A binder for this site had to cover exposed greasy side chains while accommodating the charged ones scattered among them. The target, a YkgJ family cysteine cluster protein, presented a helix that mixed valine, leucine and phenylalanine with glutamate and arginine, next to strands and acidic loops.

Target sequence: MDSKQWRKIYKKVYRIIGNKTPLYGDCGLLCQRACCQGDSDDGMLLFPGEEVIFMNKPVSPYFSLSPVSVGKGVKGVFAVCDGTCNRKHRPLACRIFPYLPILDHNQSVEIIKDPRATICPLIHLENEDAHGVMDPTFIDSLYEAFDYLVRFEGVSEFLEAVYHNAKEVKVVRDLFLNNNK

The starting binder was a three-helix minibinder of 74 residues: SDLIDKILELFRYPPQSPKGREIIREILEILEEEEGEVEEEIESASGESRARLEELRDRLRRAKKILRRLLSNQ

Here is the predicted structure of the unmutated complex.
Amino acid sequence: MDSKQWRKIYKKVYRIIGNKTPLYGDCGLLCQRACCQGDSDDGMLLFPGEEVIFMNKPVSPYFSLSPVSVGKGVKGVFAVCDGTCNRKHRPLACRIFPYLPILDHNQSVEIIKDPRATICPLIHLENEDAHGVMDPTFIDSLYEAFDYLVRFEGVSEFLEAVYHNAKEVKVVRDLFLNNNK
Amino acid sequence: SDLIDKILELFRYPPQSPKGREIIREILEILEEEEGEVEEEIESASGESRARLEELRDRLRRAKKILRRLLSNQ
Repeated sequence: MDSKQWRKIYKKVYRIIGNKTPLYGDCGLLCQRACCQGDSDDGMLLFPGEEVIFMNKPVSPYFSLSPVSVGKGVKGVFAVCDGTCNRKHRPLACRIFPYLPILDHNQSVEIIKDPRATICPLIHLENEDAHGVMDPTFIDSLYEAFDYLVRFEGVSEFLEAVYHNAKEVKVVRDLFLNNNK
Repeated sequence: SDLIDKILELFRYPPQSPKGREIIREILEILEEEEGEVEEEIESASGESRARLEELRDRLRRAKKILRRLLSNQ
């Protein structure tokens, strides 16, 4: 896959999601943009091929990219934002937060709550009190976007590696926060 | 509580990020110290108290193994 192909793919993926957020309106208004607020430590793992969007203008001045290993032989690129949140320039992982695409046992896309996303108030609001606030078209757009994206080189392996890491982080938390049984 | 606070902080940052890696290292240091203290207590413990300490030691060891794996990107 070359850079032109990846740019076309991610332009379509971003268009499918559009400006939708997990809540009706801009979820940054509720959490004061906690998931998009930057300091030198805030950043997101890019999806396979997504780095081509962030290597060129107009977005490249706002992001520092570094190679990382995701595990299981999977390579990735980590993007750190300079602290200015522009919804047009957000990485895909930021646009879908607090949700995570995974592959079920049939290799079909499933959209789950990211086990690592404890800072997002939406994780707690998806309990009984928040059901009337969530935008169901956002979830539908995630299914449409990832049903498309999963077809492309390296994406399935990336989703599996990310989910494995998320589960391992959750196990560590559960060893100490859920030991009251 | 310092361990619990650090574990909760870990969820705020991807483990591949510079901050996430630093938090993992801090947690590993705490777990090493806690494990050493538990091992000393096991030496003089018996019965149910010893069993509880051994179970805690096993959780500390399992957490260390997972965090080291995350730090090495394996």

Its first and third helices lay against the target helix around V172 and F176, while the loop after its first helix reached toward target D41 and F78. All structures and binding effects described here were computed, and none was measured in a laboratory. Each round changed the parent, meaning the best design so far, and was judged against it.

## Round 1: Positions 10, 62 and 69

With L10->V, R62->S and R69->E together, the modelled interface deteriorated sharply, and no reliable binding geometry emerged. In the parent, binder L10 grazed target V169, R62 lay against target L175, and R69 formed a salt bridge with target E168. Glutamate at 69 would put like charges face to face, a plausible cause, although the two shortened side chains may also have contributed.

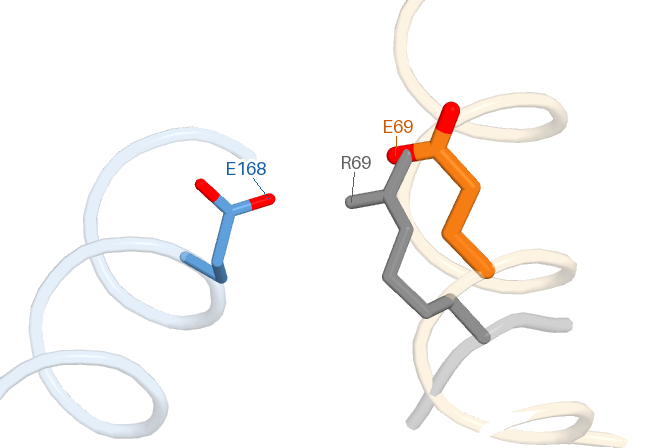
R69->E near target E168, with the old side chain gray, the new one orange and target residues blue. Each close-up shows one of several predicted models, with close polar atoms joined by dashes; the text counts only contacts that most of the models share.

## Round 2: Lysine at 67

L67->K was predicted to be very harmful, leaving the binder without a dependable placement. L67, in the third helix, had rested on target V172. Burying a charge against valine costs hydration and offers no pairing in return, which may explain the result.

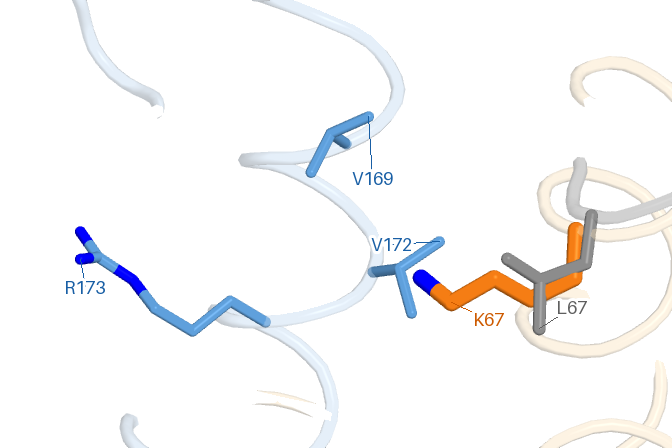
L67->K near target V169, V172 and R173, with the variant laid onto the earlier design's pose.

## Round 3: Phenylalanine at 67

Predicted affinity also decreased steeply with L67->F, and the model could not settle on a complex. Hydrophobicity alone was therefore not enough. The space beside target V172 probably suited leucine better than a larger, rigid ring.

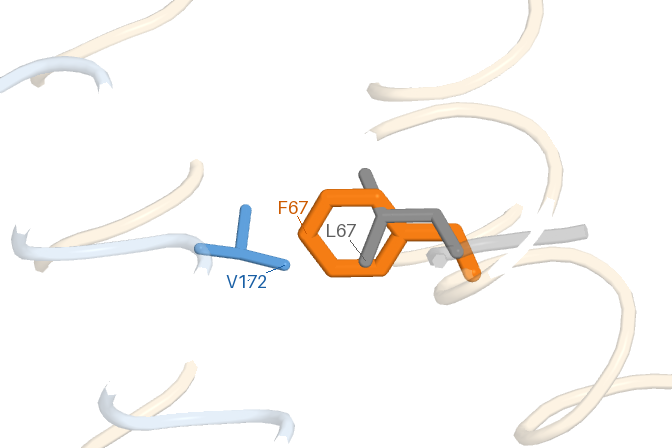
L67->F beside target V172.

## Round 4: Positions 11 and 65

F11->M and K65->E improved the modelled interface, and this variant became the parent. F11, in the first helix, had touched target R116, V169, K170 and R173, whereas M11 kept steady contact only with R173. Position 65 had no lasting target contact in either form.

Elsewhere, binder I7 gained target V172 and binder R59 gained F176, while R69 lost its packing against E168 but kept the salt bridge. Flexible methionine may have let the helices settle more closely, but neither change was tested alone.

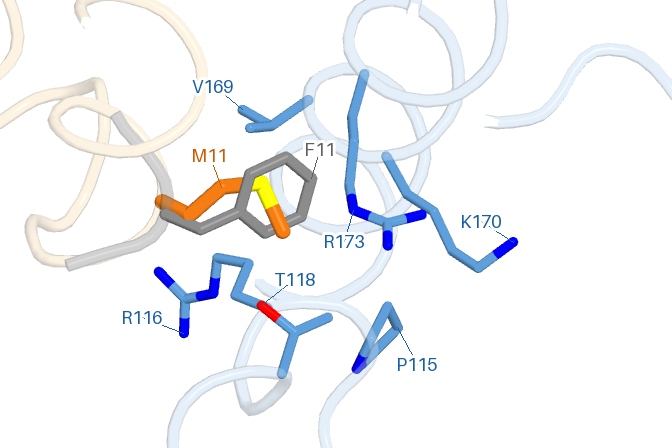
F11->M among target P115, R116, T118, V169, K170 and R173.

## Round 5: Histidine at 13

Y13->H was predicted to be harmless but brought no gain, so the parent stayed. This loop tyrosine had only brushed target D41, D42 and R116, and histidine brushed D42. Such marginal contacts presumably left little to lose.

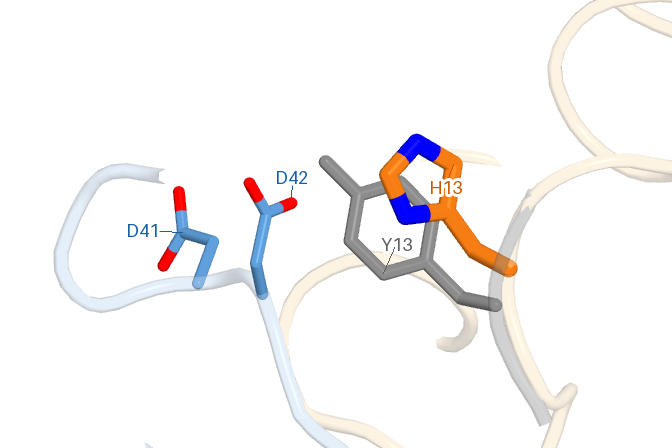
Y13->H near target D41 and D42.

## Round 6: Positions 8 and 67

The pair L8->E and L67->G decreased predicted affinity. L8, in the first helix, had packed against target L177, while E8 only skimmed R173 and L177. Glycine at 67 gave up the contact with target V172, and it also tends to destabilize helices. That fitted a preference for leucine at 67, though the glutamate's share of the loss remained unknown.

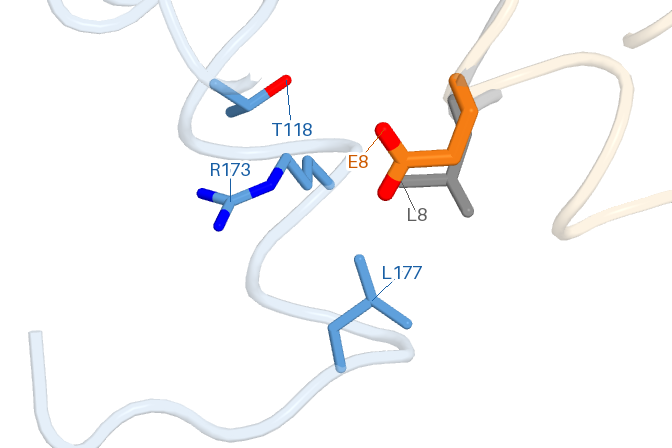
L8->E near target T118, R173 and L177.

## Round 7: Positions 3, 10 and 59

L3->K, L10->Q and R59->L were together predicted to be severely harmful, with no credible docked arrangement. Binder L3 had covered target F176, L10 had met V169, and R59 had lain along L175 and F176. Making two leucines polar probably weakened the first helix's hydrophobic face. The loss of arginine, whose long stem can also pack, could not be judged separately.

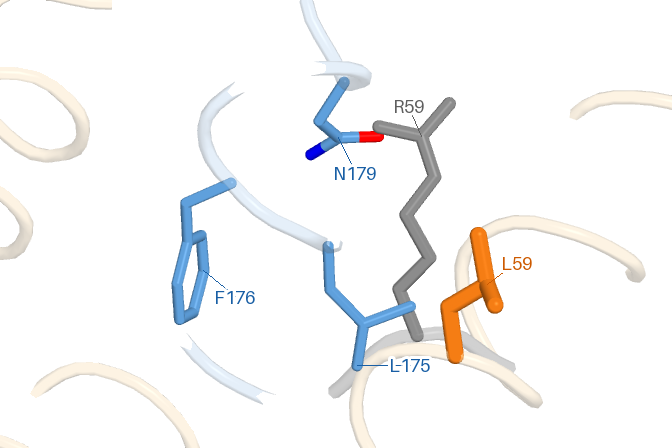
R59->L near target L175, F176 and N179.

## Round 8: Methionine at 7

After I7->M alone, the modelled interface deteriorated so far that no trustworthy pose remained. I7 had sat centrally in the first helix, against target V172, R173 and F176. Methionine is similar in volume but longer and unbranched, suggesting that this spot depended on isoleucine's shape.

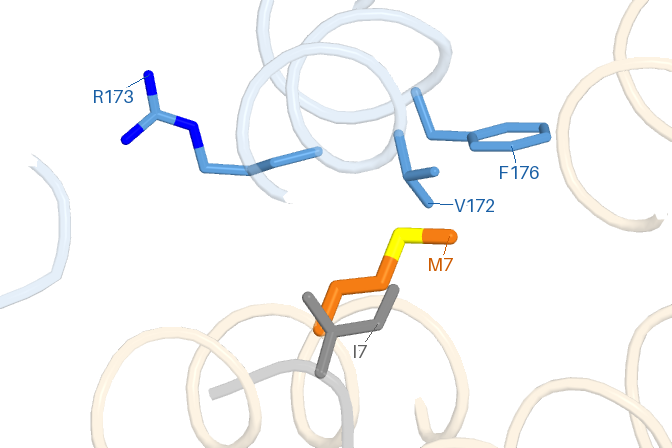
I7->M against target V172, R173 and F176.

## Round 9: Positions 7 and 69

Predicted affinity decreased with I7->V and R69->K. Valine, one carbon smaller, still reached target V172 and R173 but not F176, which binder R59 also let go. Lysine kept the positive charge but lost the salt bridge to target E168, perhaps because it lacks arginine's reach and broad hydrogen-bonding tip. Either conservative change could have caused the decline.

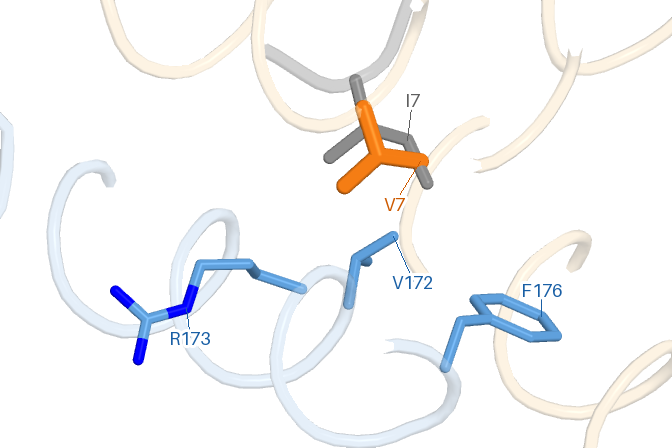
I7->V against target V172, R173 and F176.

## Round 10: Tyrosine at 69

R69->Y was predicted to be harmful. The tyrosine packed against target H164, but the salt bridge with E168 was gone. Since this change came alone, it gave the clearest evidence that arginine's charge pairing was probably worth more here than aromatic contact.

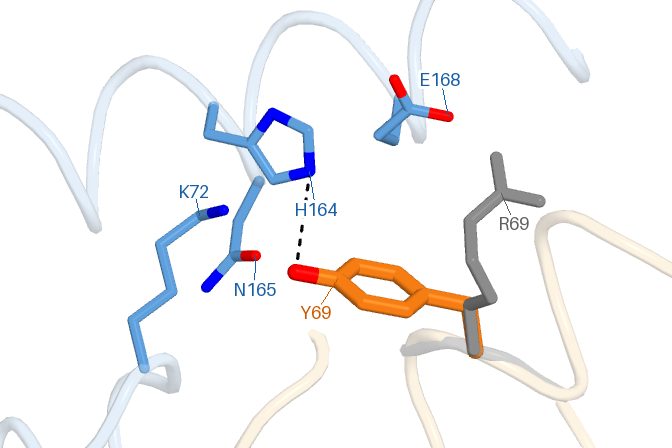
R69->Y near target K72, H164, N165 and E168.

## Round 11: Positions 7, 31 and 73

Combining I7->F, L31->S and N73->S greatly decreased predicted affinity, and the binder's placement became uncertain. In the parent, I7 and second-helix L31 both touched target F176, and N73, near the chain's end, lay against target S69. A ring at 7 may have crowded the interface while serine at 31 uncovered part of F176, but the three effects were inseparable.

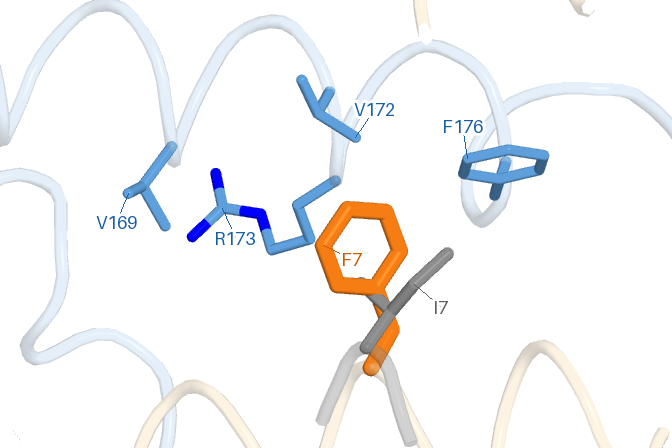
I7->F among target V169, V172, R173 and F176.

## Round 12: Positions 12, 60 and 70

The modelled interface deteriorated with R12->M, L60->I and L70->M. M12 packed against target I119, which arginine had only grazed, and I60 retained target F176. M70 kept target E168 but exchanged N165 for V169, while binder R59 shifted from target F176 to N179. These contacts did not clearly explain the decline, although looser coverage of F176 was one possibility.

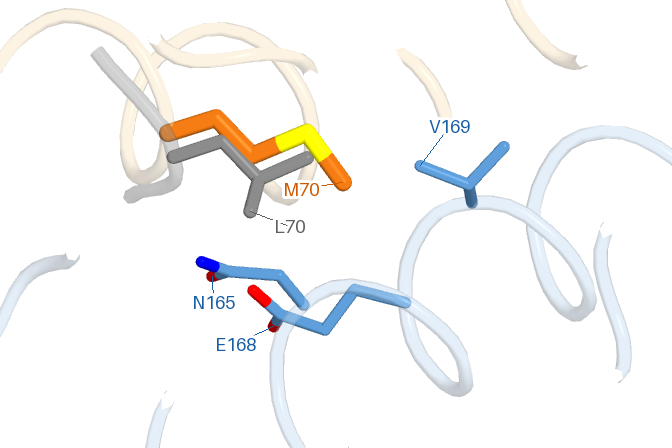
L70->M near target N165, E168 and V169.

## Round 13: Positions 33 and 74

E33->R and Q74->N left predicted affinity essentially unchanged, and the parent was retained. Position 33, in the second helix, made no persistent target contact with either charge. The terminal residue merely traded glancing contacts with target G71 and K72 for one with S69. Both positions appeared peripheral.

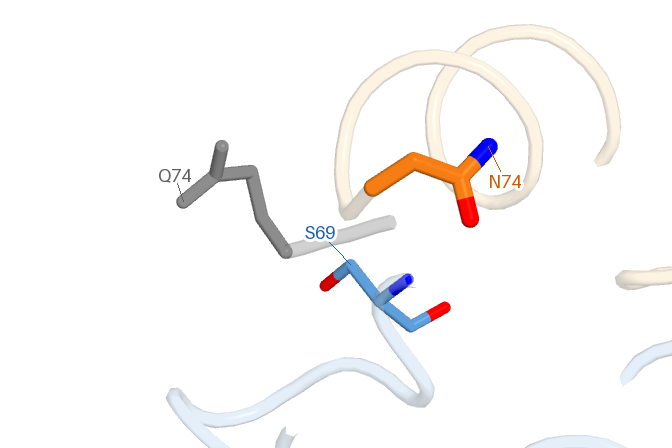
Q74->N near target S69, with the old binder laid onto the new pose.

## Round 14: Positions 7, 12 and 18

I7->E, R12->M and P18->Y were predicted to be highly harmful and yielded no convincing complex. Glutamate put a charge where isoleucine had met target V172 and F176, and the nearby R173 apparently could not compensate. However, the variant also replaced P18, which had rested on target F78 at the start of the second helix, and R12, which had skimmed target I119. Position 7 was therefore only a likely culprit.

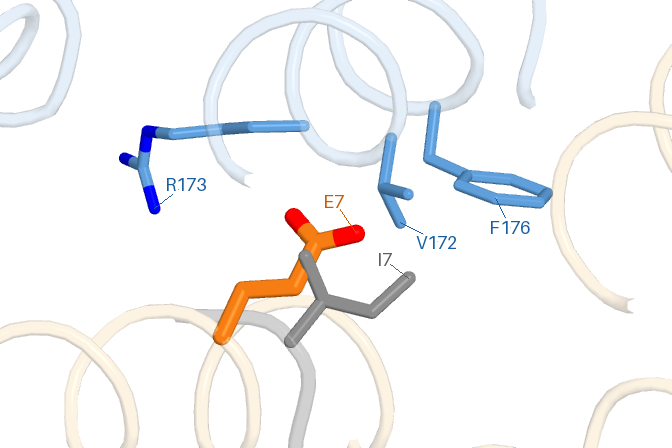
I7->E against target V172, R173 and F176.

## Round 15: Aspartate at 8

Predicted affinity increased with L8->D, making this variant the new parent. Binder position 8 exchanged packing against target L177 for a salt bridge with R173. Binder R12 also paired with target D42, Y13 gained F78 and P14 gained L45. Meanwhile, binder I7 lost target F176, P15 lost V169 and S17 lost F78.

Position 8 probably lay near enough to solvent for a charge pair to pay off. The glutamate in round 6 had formed no such bridge, but it came with L67->G, so the two acids were never compared fairly.

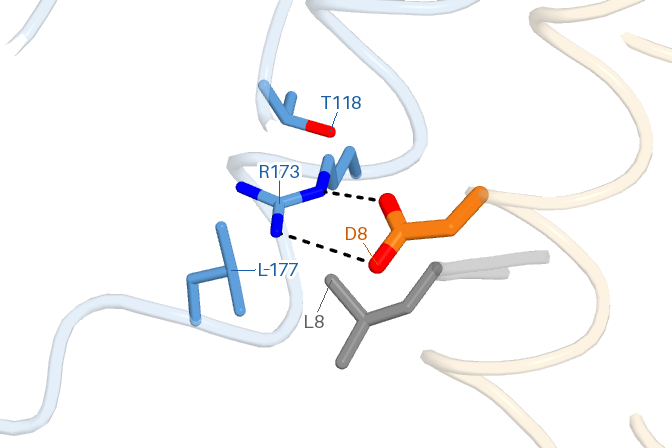
L8->D near target T118, R173 and L177.

## Round 16: Positions 16, 17 and 49

Q16->E, S17->G and S49->E were jointly predicted to be helpful and were carried forward. In the loop, Q16 had lain against target S69, V70 and G71. E16 instead touched L45 and V70, preserving the hydrogen bond to N165. S17 had packed against target V68, whereas G17 only brushed F78. Position 49, in the third helix, stayed clear of the target.

Binder I7 regained target F176, P15 regained V169 and R12 packed against I119, while the previous round's new contacts from R12, Y13 and P14 were lost. Glycine may have let the loop reseat, but no single change could be credited.

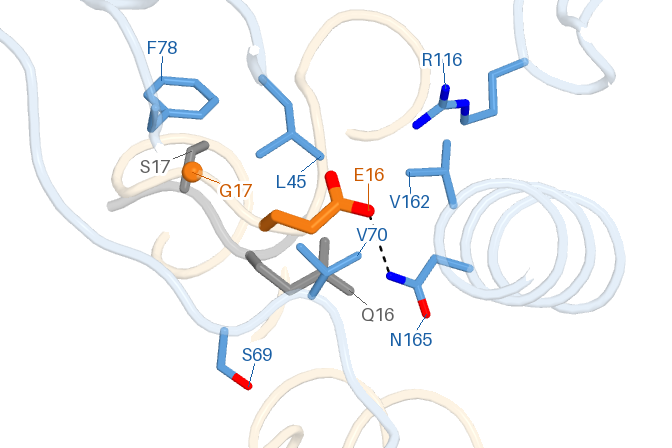
Q16->E and S17->G near target L45, S69, V70, F78, R116, V162 and N165, with the old binder laid onto the new pose.

## What the predictions favor

The best design came from round 16 and carried L8->D, F11->M, Q16->E, S17->G, S49->E and K65->E. Its modelled interface was confident and far better than the starting one.

Final sequence: SDLIDKIDELMRYPPEGPKGREIIREILEILEEEEGEVEEEIESASGEERARLEELRDRLRRAKEILRRLLSNQ

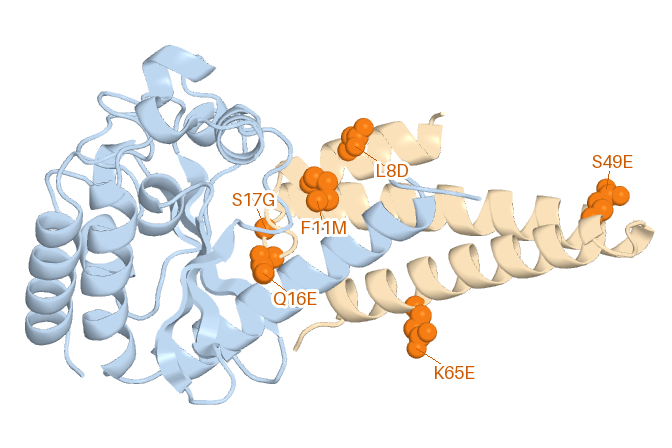
The whole final complex, with the target pale blue, the binder pale orange and side chains that differ from the start as orange spheres.

The predictions favored closely fitted aliphatic side chains over target V172 and F176. Binder I7 and L67 had the strongest support, since even single hydrophobic replacements were predicted to be very harmful. Binder L3, L31, L60 and A63 also surrounded F176, with I66 on V172 and L10 and M11 on V169, though their individual contributions were not isolated.

Around that center, the predictions favored arginine at 69 opposite target E168 and aspartate at 8 near R173, although the latter bridge was not among the final design's established contacts. The best loop offered E16 as a hydrogen-bond partner for target N165, glycine at 17, and prolines 14 and 18 against F78. The changes to avoid were charge or altered shape at 7 and 67, loss of arginine at 69 and, more tentatively, polar replacements for the leucines covering F176 and V169.